User: A phenylalanine juts from a helix in the middle of this site on uL29, a protein of the bacterial large ribosomal subunit.

The target is: MKASELREKTVNELDGVLVDLKSELFNLRFQLATGQLENTSRIKTVKKDIARVKTVLRERELNIEVK

The starting minibinder is: SEKDIVKALVKVIKKVTKQLVSEEGEPDEKAKEKLTESIVDLFMKNPAVKKYIEDKLGDQYRKAFRKVVKEEVEDEIAEELEEEQ

Backbone model:
């Protein structure tokens, strides 16, 4: 997921994306725990996407006050 | 639905973890284990959640679920500590 796409979203949309990503990570952890996960790199990718969304959200909180 | 159950689980874990960190600061390993077990016990009391976990994880569902919850708790703790900067 690209940062430019995230910056086009509202805060409410970003919160929804964050919940969806965390839900996907939780499911991937289930798959890993049962030995069913074939692509473990997906966990790392989802964690990076979560971090990206949180960074964009934090930037908006700071920008609301100063920009 | 299964998506709704997962979203609820994630939200509960975040809420409980945020409250602990807010009230007590960074937990040690013993406090993390206690929090994880409390969350697992809470979820196992709900029959719909229990059935979902059993269907997903099979015969060793509790041990595997505890591990998944522990990993989520640790992620939420790290997030709360970063926000306190």
């Amino acid at each position: 997921m690209k940062a430019s796409e995230l910056r086009e979203k509202t805060v409410n949309e970003l919160d929804g994306v964050l919940v969806d990503l965390k839900s996907e990570l939780f499911n991937l952890r289930f798959q890993l725990a049962t030995g069913q996960l074939e692509n473990t790199s997906r966990i790392k990718t989802v964690k990076k996407d979560i971090a990206r969304v949180k960074t964009v959200l934090r930037e908006r909180e700071l920008n609301i006050e100063v920009k | 639905s299964e998506k709704d159950i997962v979203k609820a689980l994630v939200k509960v874990i975040k809420k409980v973890t945020k409250q602990l960190v807010s009230e007590e600061g960074e937990p040690d390993e013993k406090a993390k284990e206690k929090l994880t077990e409390s969350i697992v016990d809470l979820f196992m009391k709900n029959p719909a959640v229990k059935k979902y976990i059993e269907d997903k994880l099979g015969d060793q569902y509790r041990k595997a679920f505890r591990k998944v919850v522990k990993e989520e708790v640790e992620d939420e703790i790290a997030e709360e500590l970063e926000e306190e900067q």

How do they meet?

Expert: Binder helices 1 and 4 surround that phenylalanine, target F26, while helices 3 and 4 and a loop cover target F30. Acidic residues on helix 4 pair with target K22, R29 and K54. All structures and changes in binding here come from computation, not measurement.

User: What does E72D do to the binder?

Expert: Predicted binding is improved. On helix 4, the shorter acid keeps its contact with target F26 but gives up a salt bridge to target R29, while binder V10 gains target S23. A smaller side chain may fit better beside the ring. This mutant becomes the baseline.

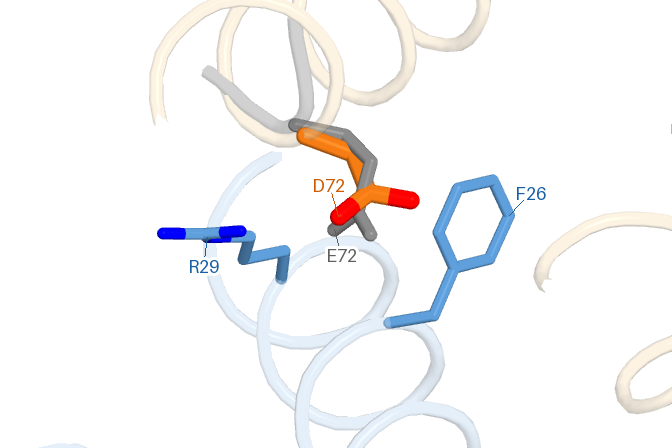
E72D beside target F26 and R29, with the old side chain gray, the new one orange and target residues blue. Dashes in these pictures mark polar contacts in a single prediction; the text goes by what most predictions agree on, which may be fewer bonds.

User: And V68W?

Expert: It is a far poorer predicted binder. The helix 4 valine nestles among target F26, R29 and F30, probably leaving too little room for tryptophan, and the mutant cannot be placed reliably.

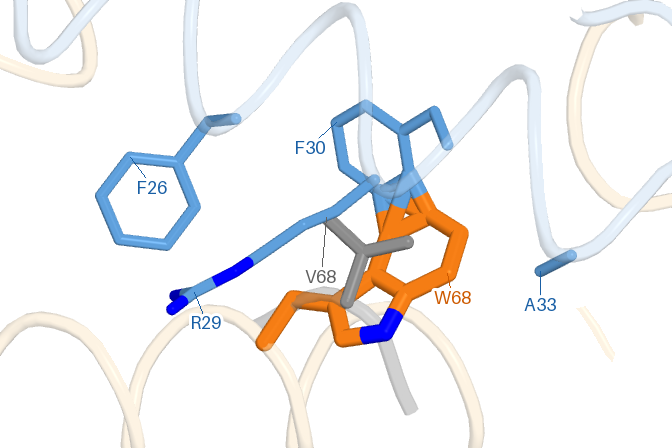
V68W with target F26, R29, F30 and A33.

User: What about G58P/Q60E/A78E?

Expert: Predicted binding is essentially unchanged. These loop and helix 4 positions make no lasting contact with the target before or after, and the baseline stays.

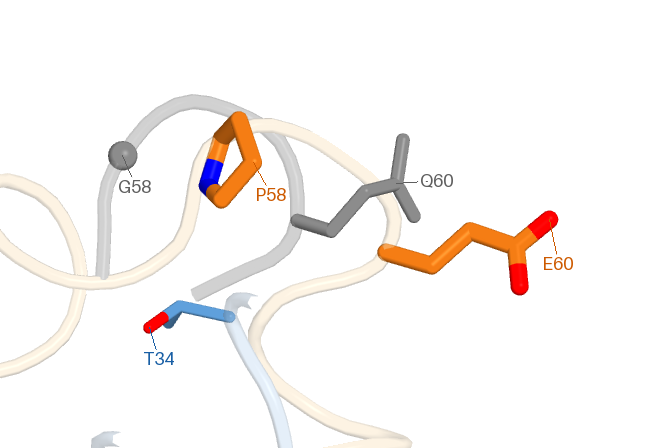
G58P and Q60E with target T34.

User: How does L9Q/Y52S/E82I fare?

Expert: It scores about level with the baseline and is not kept. On helix 1, glutamine meets target F26 as leucine does. Binder position 52 loses its hydrogen bond to target N27, and both it and binder I53 leave target F30. Binder position 82 trades a salt bridge with target K54 for a brush against target R58. The lost contacts seem dispensable, unless the edits offset each other.

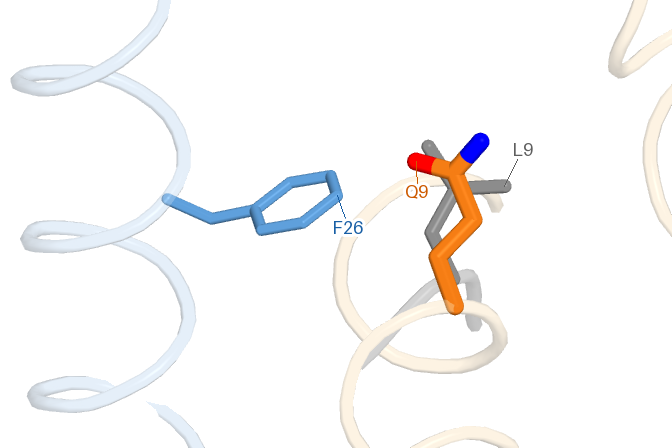
L9Q with target F26.

User: What happens with V68W/D72E?

Expert: Predicted binding is greatly reduced, with no dependable pose. Both positions contact target F26 in the baseline, and restoring glutamate does not rescue the tryptophan.

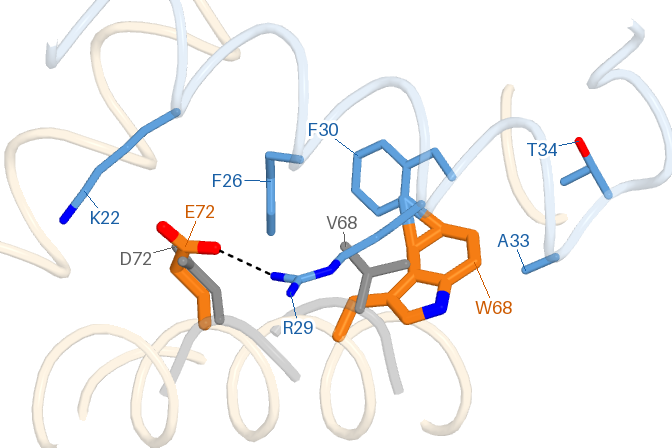
V68W/D72E with target K22, F26, R29, F30, A33 and T34.

User: And L20A/K56N/K70R?

Expert: Predicted binding holds steady, so the baseline stays. Binder positions 20 and 70 have no stable target contact, and position 56 grazes target T34 either way. Binder I53 leaves target F30, again at no apparent cost.

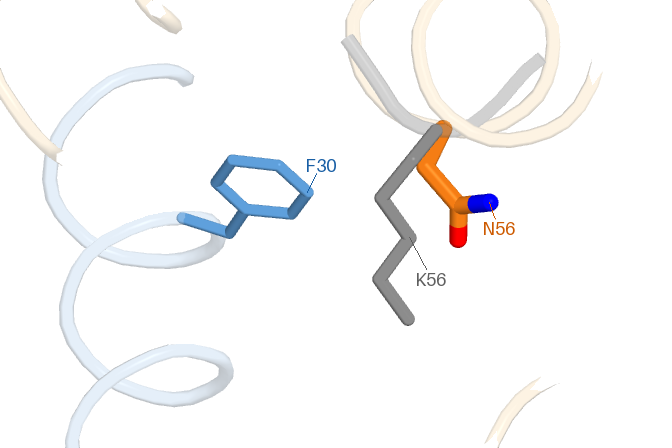
K56N with target F30.

User: What does L9K/F65R do?

Expert: It is predicted to diminish binding sharply, leaving the pose uncertain. Binder L9 lies against target F26, and F65 on helix 4 touches both target phenylalanines. Burying positive charges there is probably costly, though neither edit is tested alone.

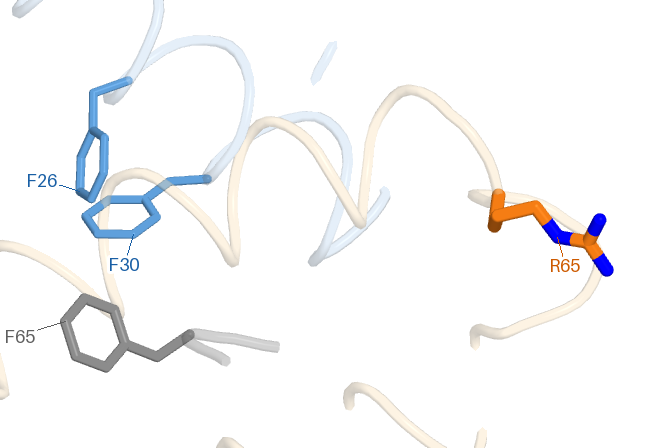
F65R laid onto the baseline's pose, with target F26 and F30.

User: How about V10M/E76Y?

Expert: This mutant scores far below the baseline and has no trustworthy placement. Binder V10 fits against target K22, S23 and F26, while binder E76 forms a salt bridge with that lysine. Crowding by methionine, loss of the acid, or both could be responsible.

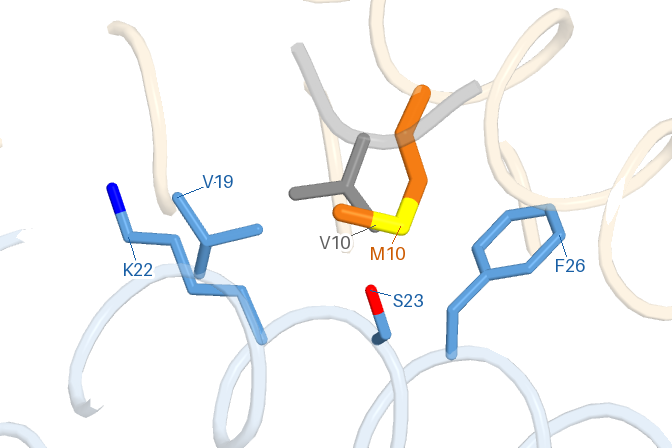
V10M with target V19, K22, S23 and F26.

User: And E2D?

Expert: Predicted binding is about the same. Neither acid engages the target from the start of helix 1, and the edit is dropped.

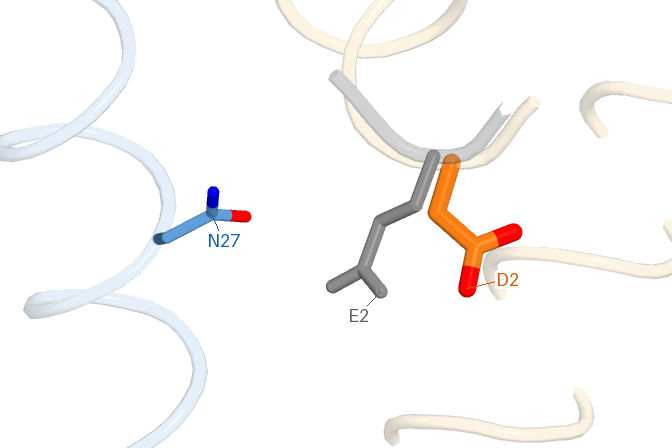
E2D with target N27.

User: What comes of I13T/V68Y?

Expert: It is a poorer predicted binder, with an unresolved pose. Both original residues contact target F26. Threonine offers less nonpolar surface on helix 1, and tyrosine may crowd position 68, as tryptophan seems to.

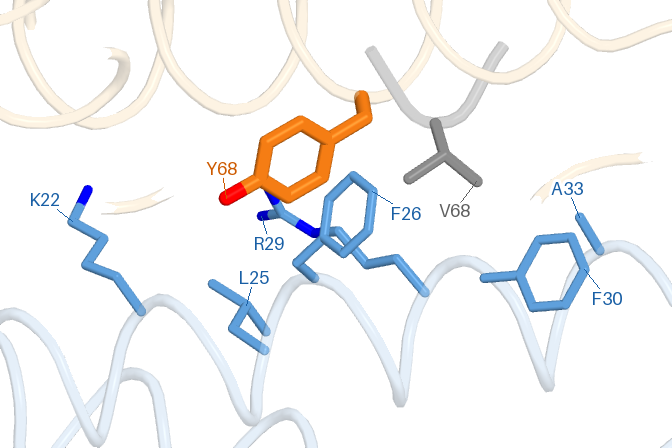
V68Y with target K22, L25, F26, R29, F30 and A33.

User: And E2A/L9F/F65Y?

Expert: Predicted binding is reduced. Binder position 2 stays out of contact and F9 still reaches target F26. Binder Y65, however, keeps only target F30, and binder V10 and I13 also lose target F26. The added hydroxyl may disturb the fit around that ring, but its effect is not isolated.

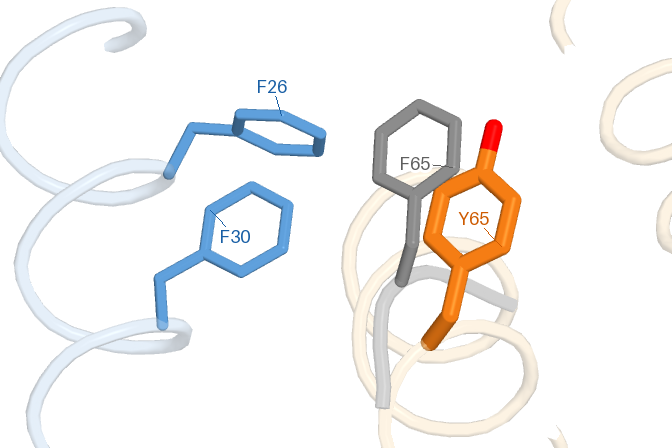
F65Y with target F26 and F30.

User: What about V68W/E79H?

Expert: It scores below the baseline, and its position on the target is unclear. Tryptophan again replaces the snug valine, while histidine removes an acid that pairs with target K22 and K54.

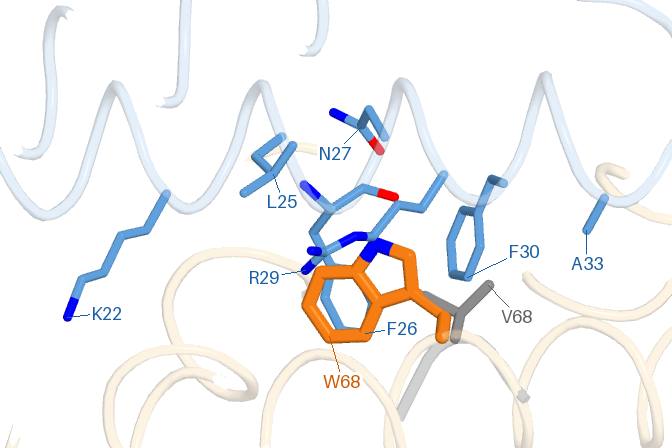
V68W laid onto the baseline's pose, with target K22, L25, F26, N27, R29, F30 and A33.

User: How does K7P/Y52L do?

Expert: Predicted binding is effectively unchanged, and neither edit is kept. Proline loses the salt bridge to target D20 and only skims target V19 and S23, while binder V10 leaves that serine. Leucine gives up target N27 and F30, again suggesting that binder Y52 contributes little.

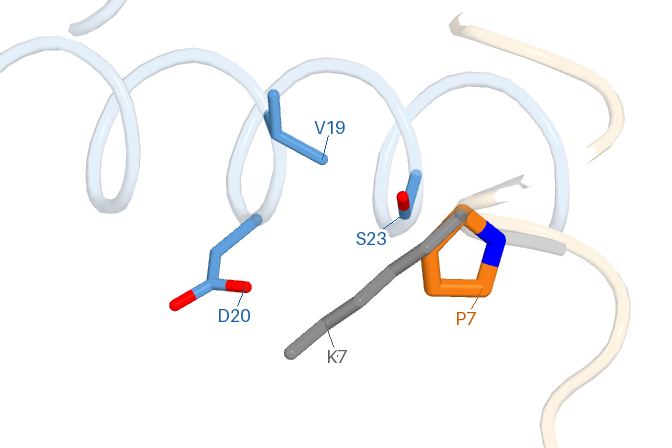
K7P with target V19, D20 and S23.

User: And K14M/D72T?

Expert: The pair is predicted to boost binding and becomes the baseline. On helix 1, binder K14 sits near the like charge of target K22. Methionine instead rests against that lysine, as binder E76 now does too, and threonine keeps the contact with target F26. Replacing repulsion with nonpolar contact plausibly helps, though the credit cannot be divided.

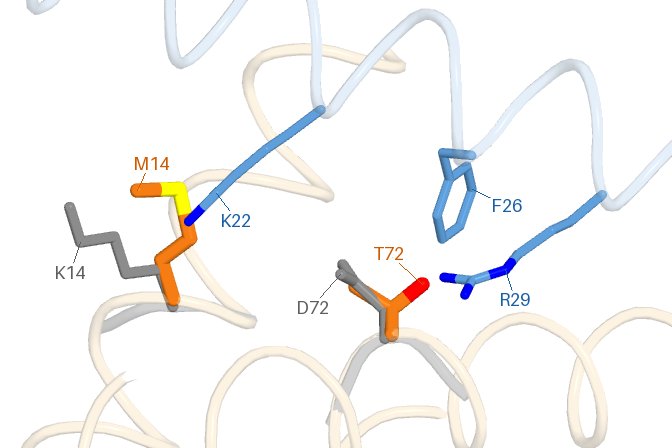
K14M/D72T with target K22, F26 and R29.

User: What does V6Q/V69E do?

Expert: Predicted binding is greatly reduced, and no reliable pose emerges. Binder V6 touches target S23, F26 and N27, and binder V69 meets the same ring from helix 4. Longer polar side chains probably suit this nonpolar enclosure badly.

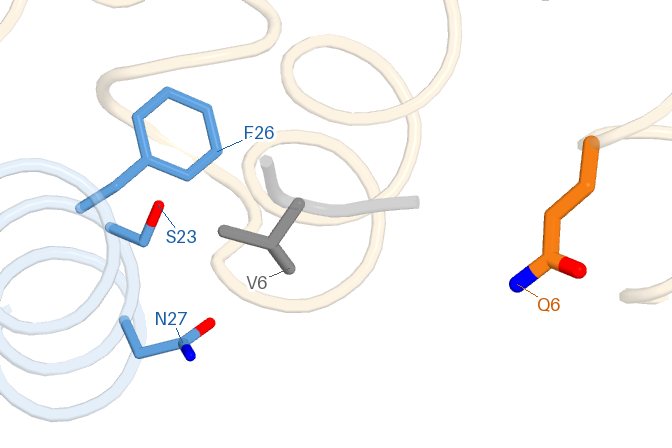
V6Q laid onto the baseline's pose, with target S23, F26 and N27.

User: How about T17S/Y61D/E80A?

Expert: This is a better predicted binder, and all three edits carry forward. Unlike the tyrosine, D61 on helix 4 contacts target F30, and binder A64 gains target F30 and A33. Binder V10 loses target S23, binder I53 loses target F30, and binder Y52 loses its hydrogen bond. Binder positions 17 and 80 remain out of contact. The smaller residue at 61 may let helix 4 settle closer.

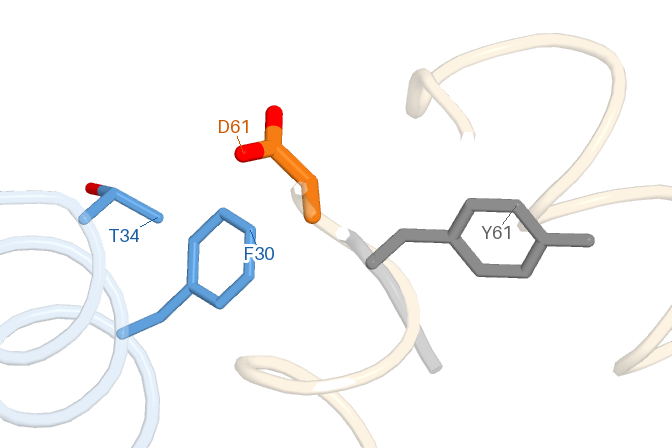
Y61D with target F30 and T34.

User: And L9F alone?

Expert: It scores above the baseline and replaces it. Binder F9 lacks the leucine's steady contact with target F26, while binder V10 regains target S23, so the contacts do not readily explain the gain. The same edit appears in the poorer E2A/L9F/F65Y, so its companions or the background evidently matter.

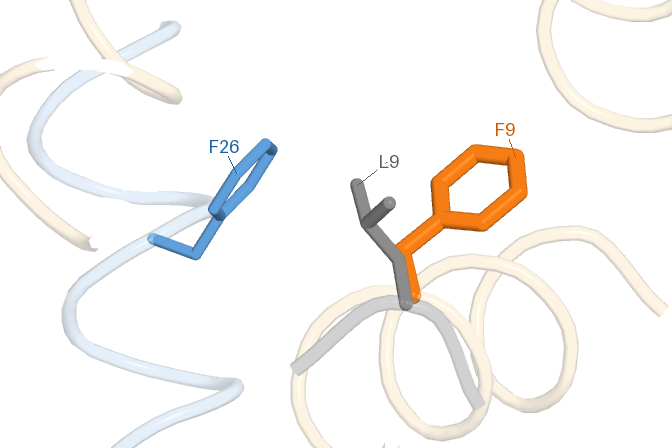
L9F with target F26.

User: What happens with D61Y?

Expert: Predicted binding is sharply reduced. Binder position 61 loses target F30, binder A64 loses target F30 and A33, and binder V69 loses target F26, although binder F9 now reaches that ring. This reversal isolates position 61 and supports Y61D as a source of the earlier gain.

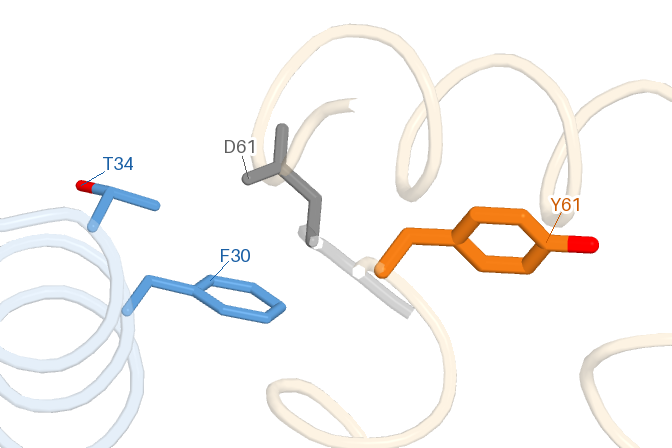
D61Y with target F30 and T34.

User: And V10I?

Expert: It scores about even with the baseline, so valine stays. Isoleucine keeps target K22, S23 and F26, while binder M14 loses its contact with that lysine. The extra carbon seems merely tolerated.

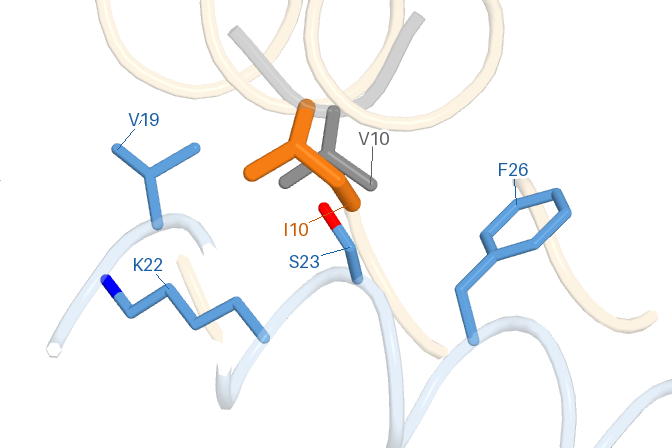
V10I with target V19, K22, S23 and F26.

User: Which design is best overall?

Expert: The one carrying L9F/K14M/T17S/Y61D/E72T/E80A. It is a far better predicted binder than the start, with a confidently modelled interface.

Its sequence is: SEKDIVKAFVKVIMKVSKQLVSEEGEPDEKAKEKLTESIVDLFMKNPAVKKYIEDKLGDQDRKAFRKVVKETVEDEIAEALEEEQ

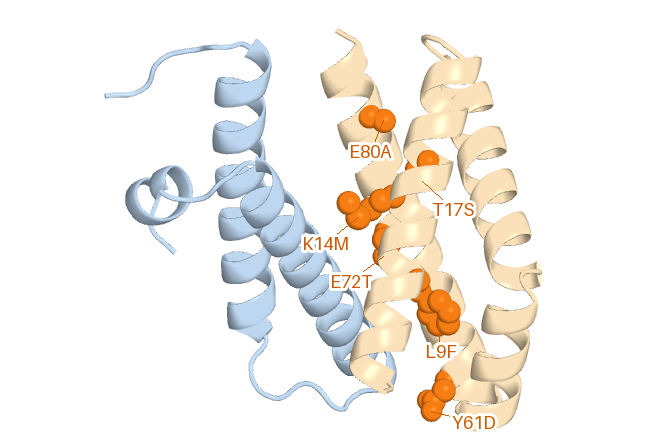
The final complex, with the target pale blue, the binder pale orange and side chains that differ from the start as orange spheres.

User: What does this target want from a binder?

Expert: The predictions favor a close nonpolar fit around target F26 and F30, supplied by binder V6, V10, L57, A64, F65, V68 and V69. They favor short side chains at binder positions 61 and 72, and phenylalanine at 9 for unclear reasons. Around this core, the best design sets uncharged M14 against target K22, pairs E71 and D75 with target R29, and offers E76 and E79 to target K22, with E79 also reaching target K54.

They disfavor large aromatics at binder position 68 and tyrosine at 61. Judging only from combined edits, they also argue against polar or charged replacements at binder positions 6, 65 and 69, and against methionine at 10 together with loss of the acid at 76.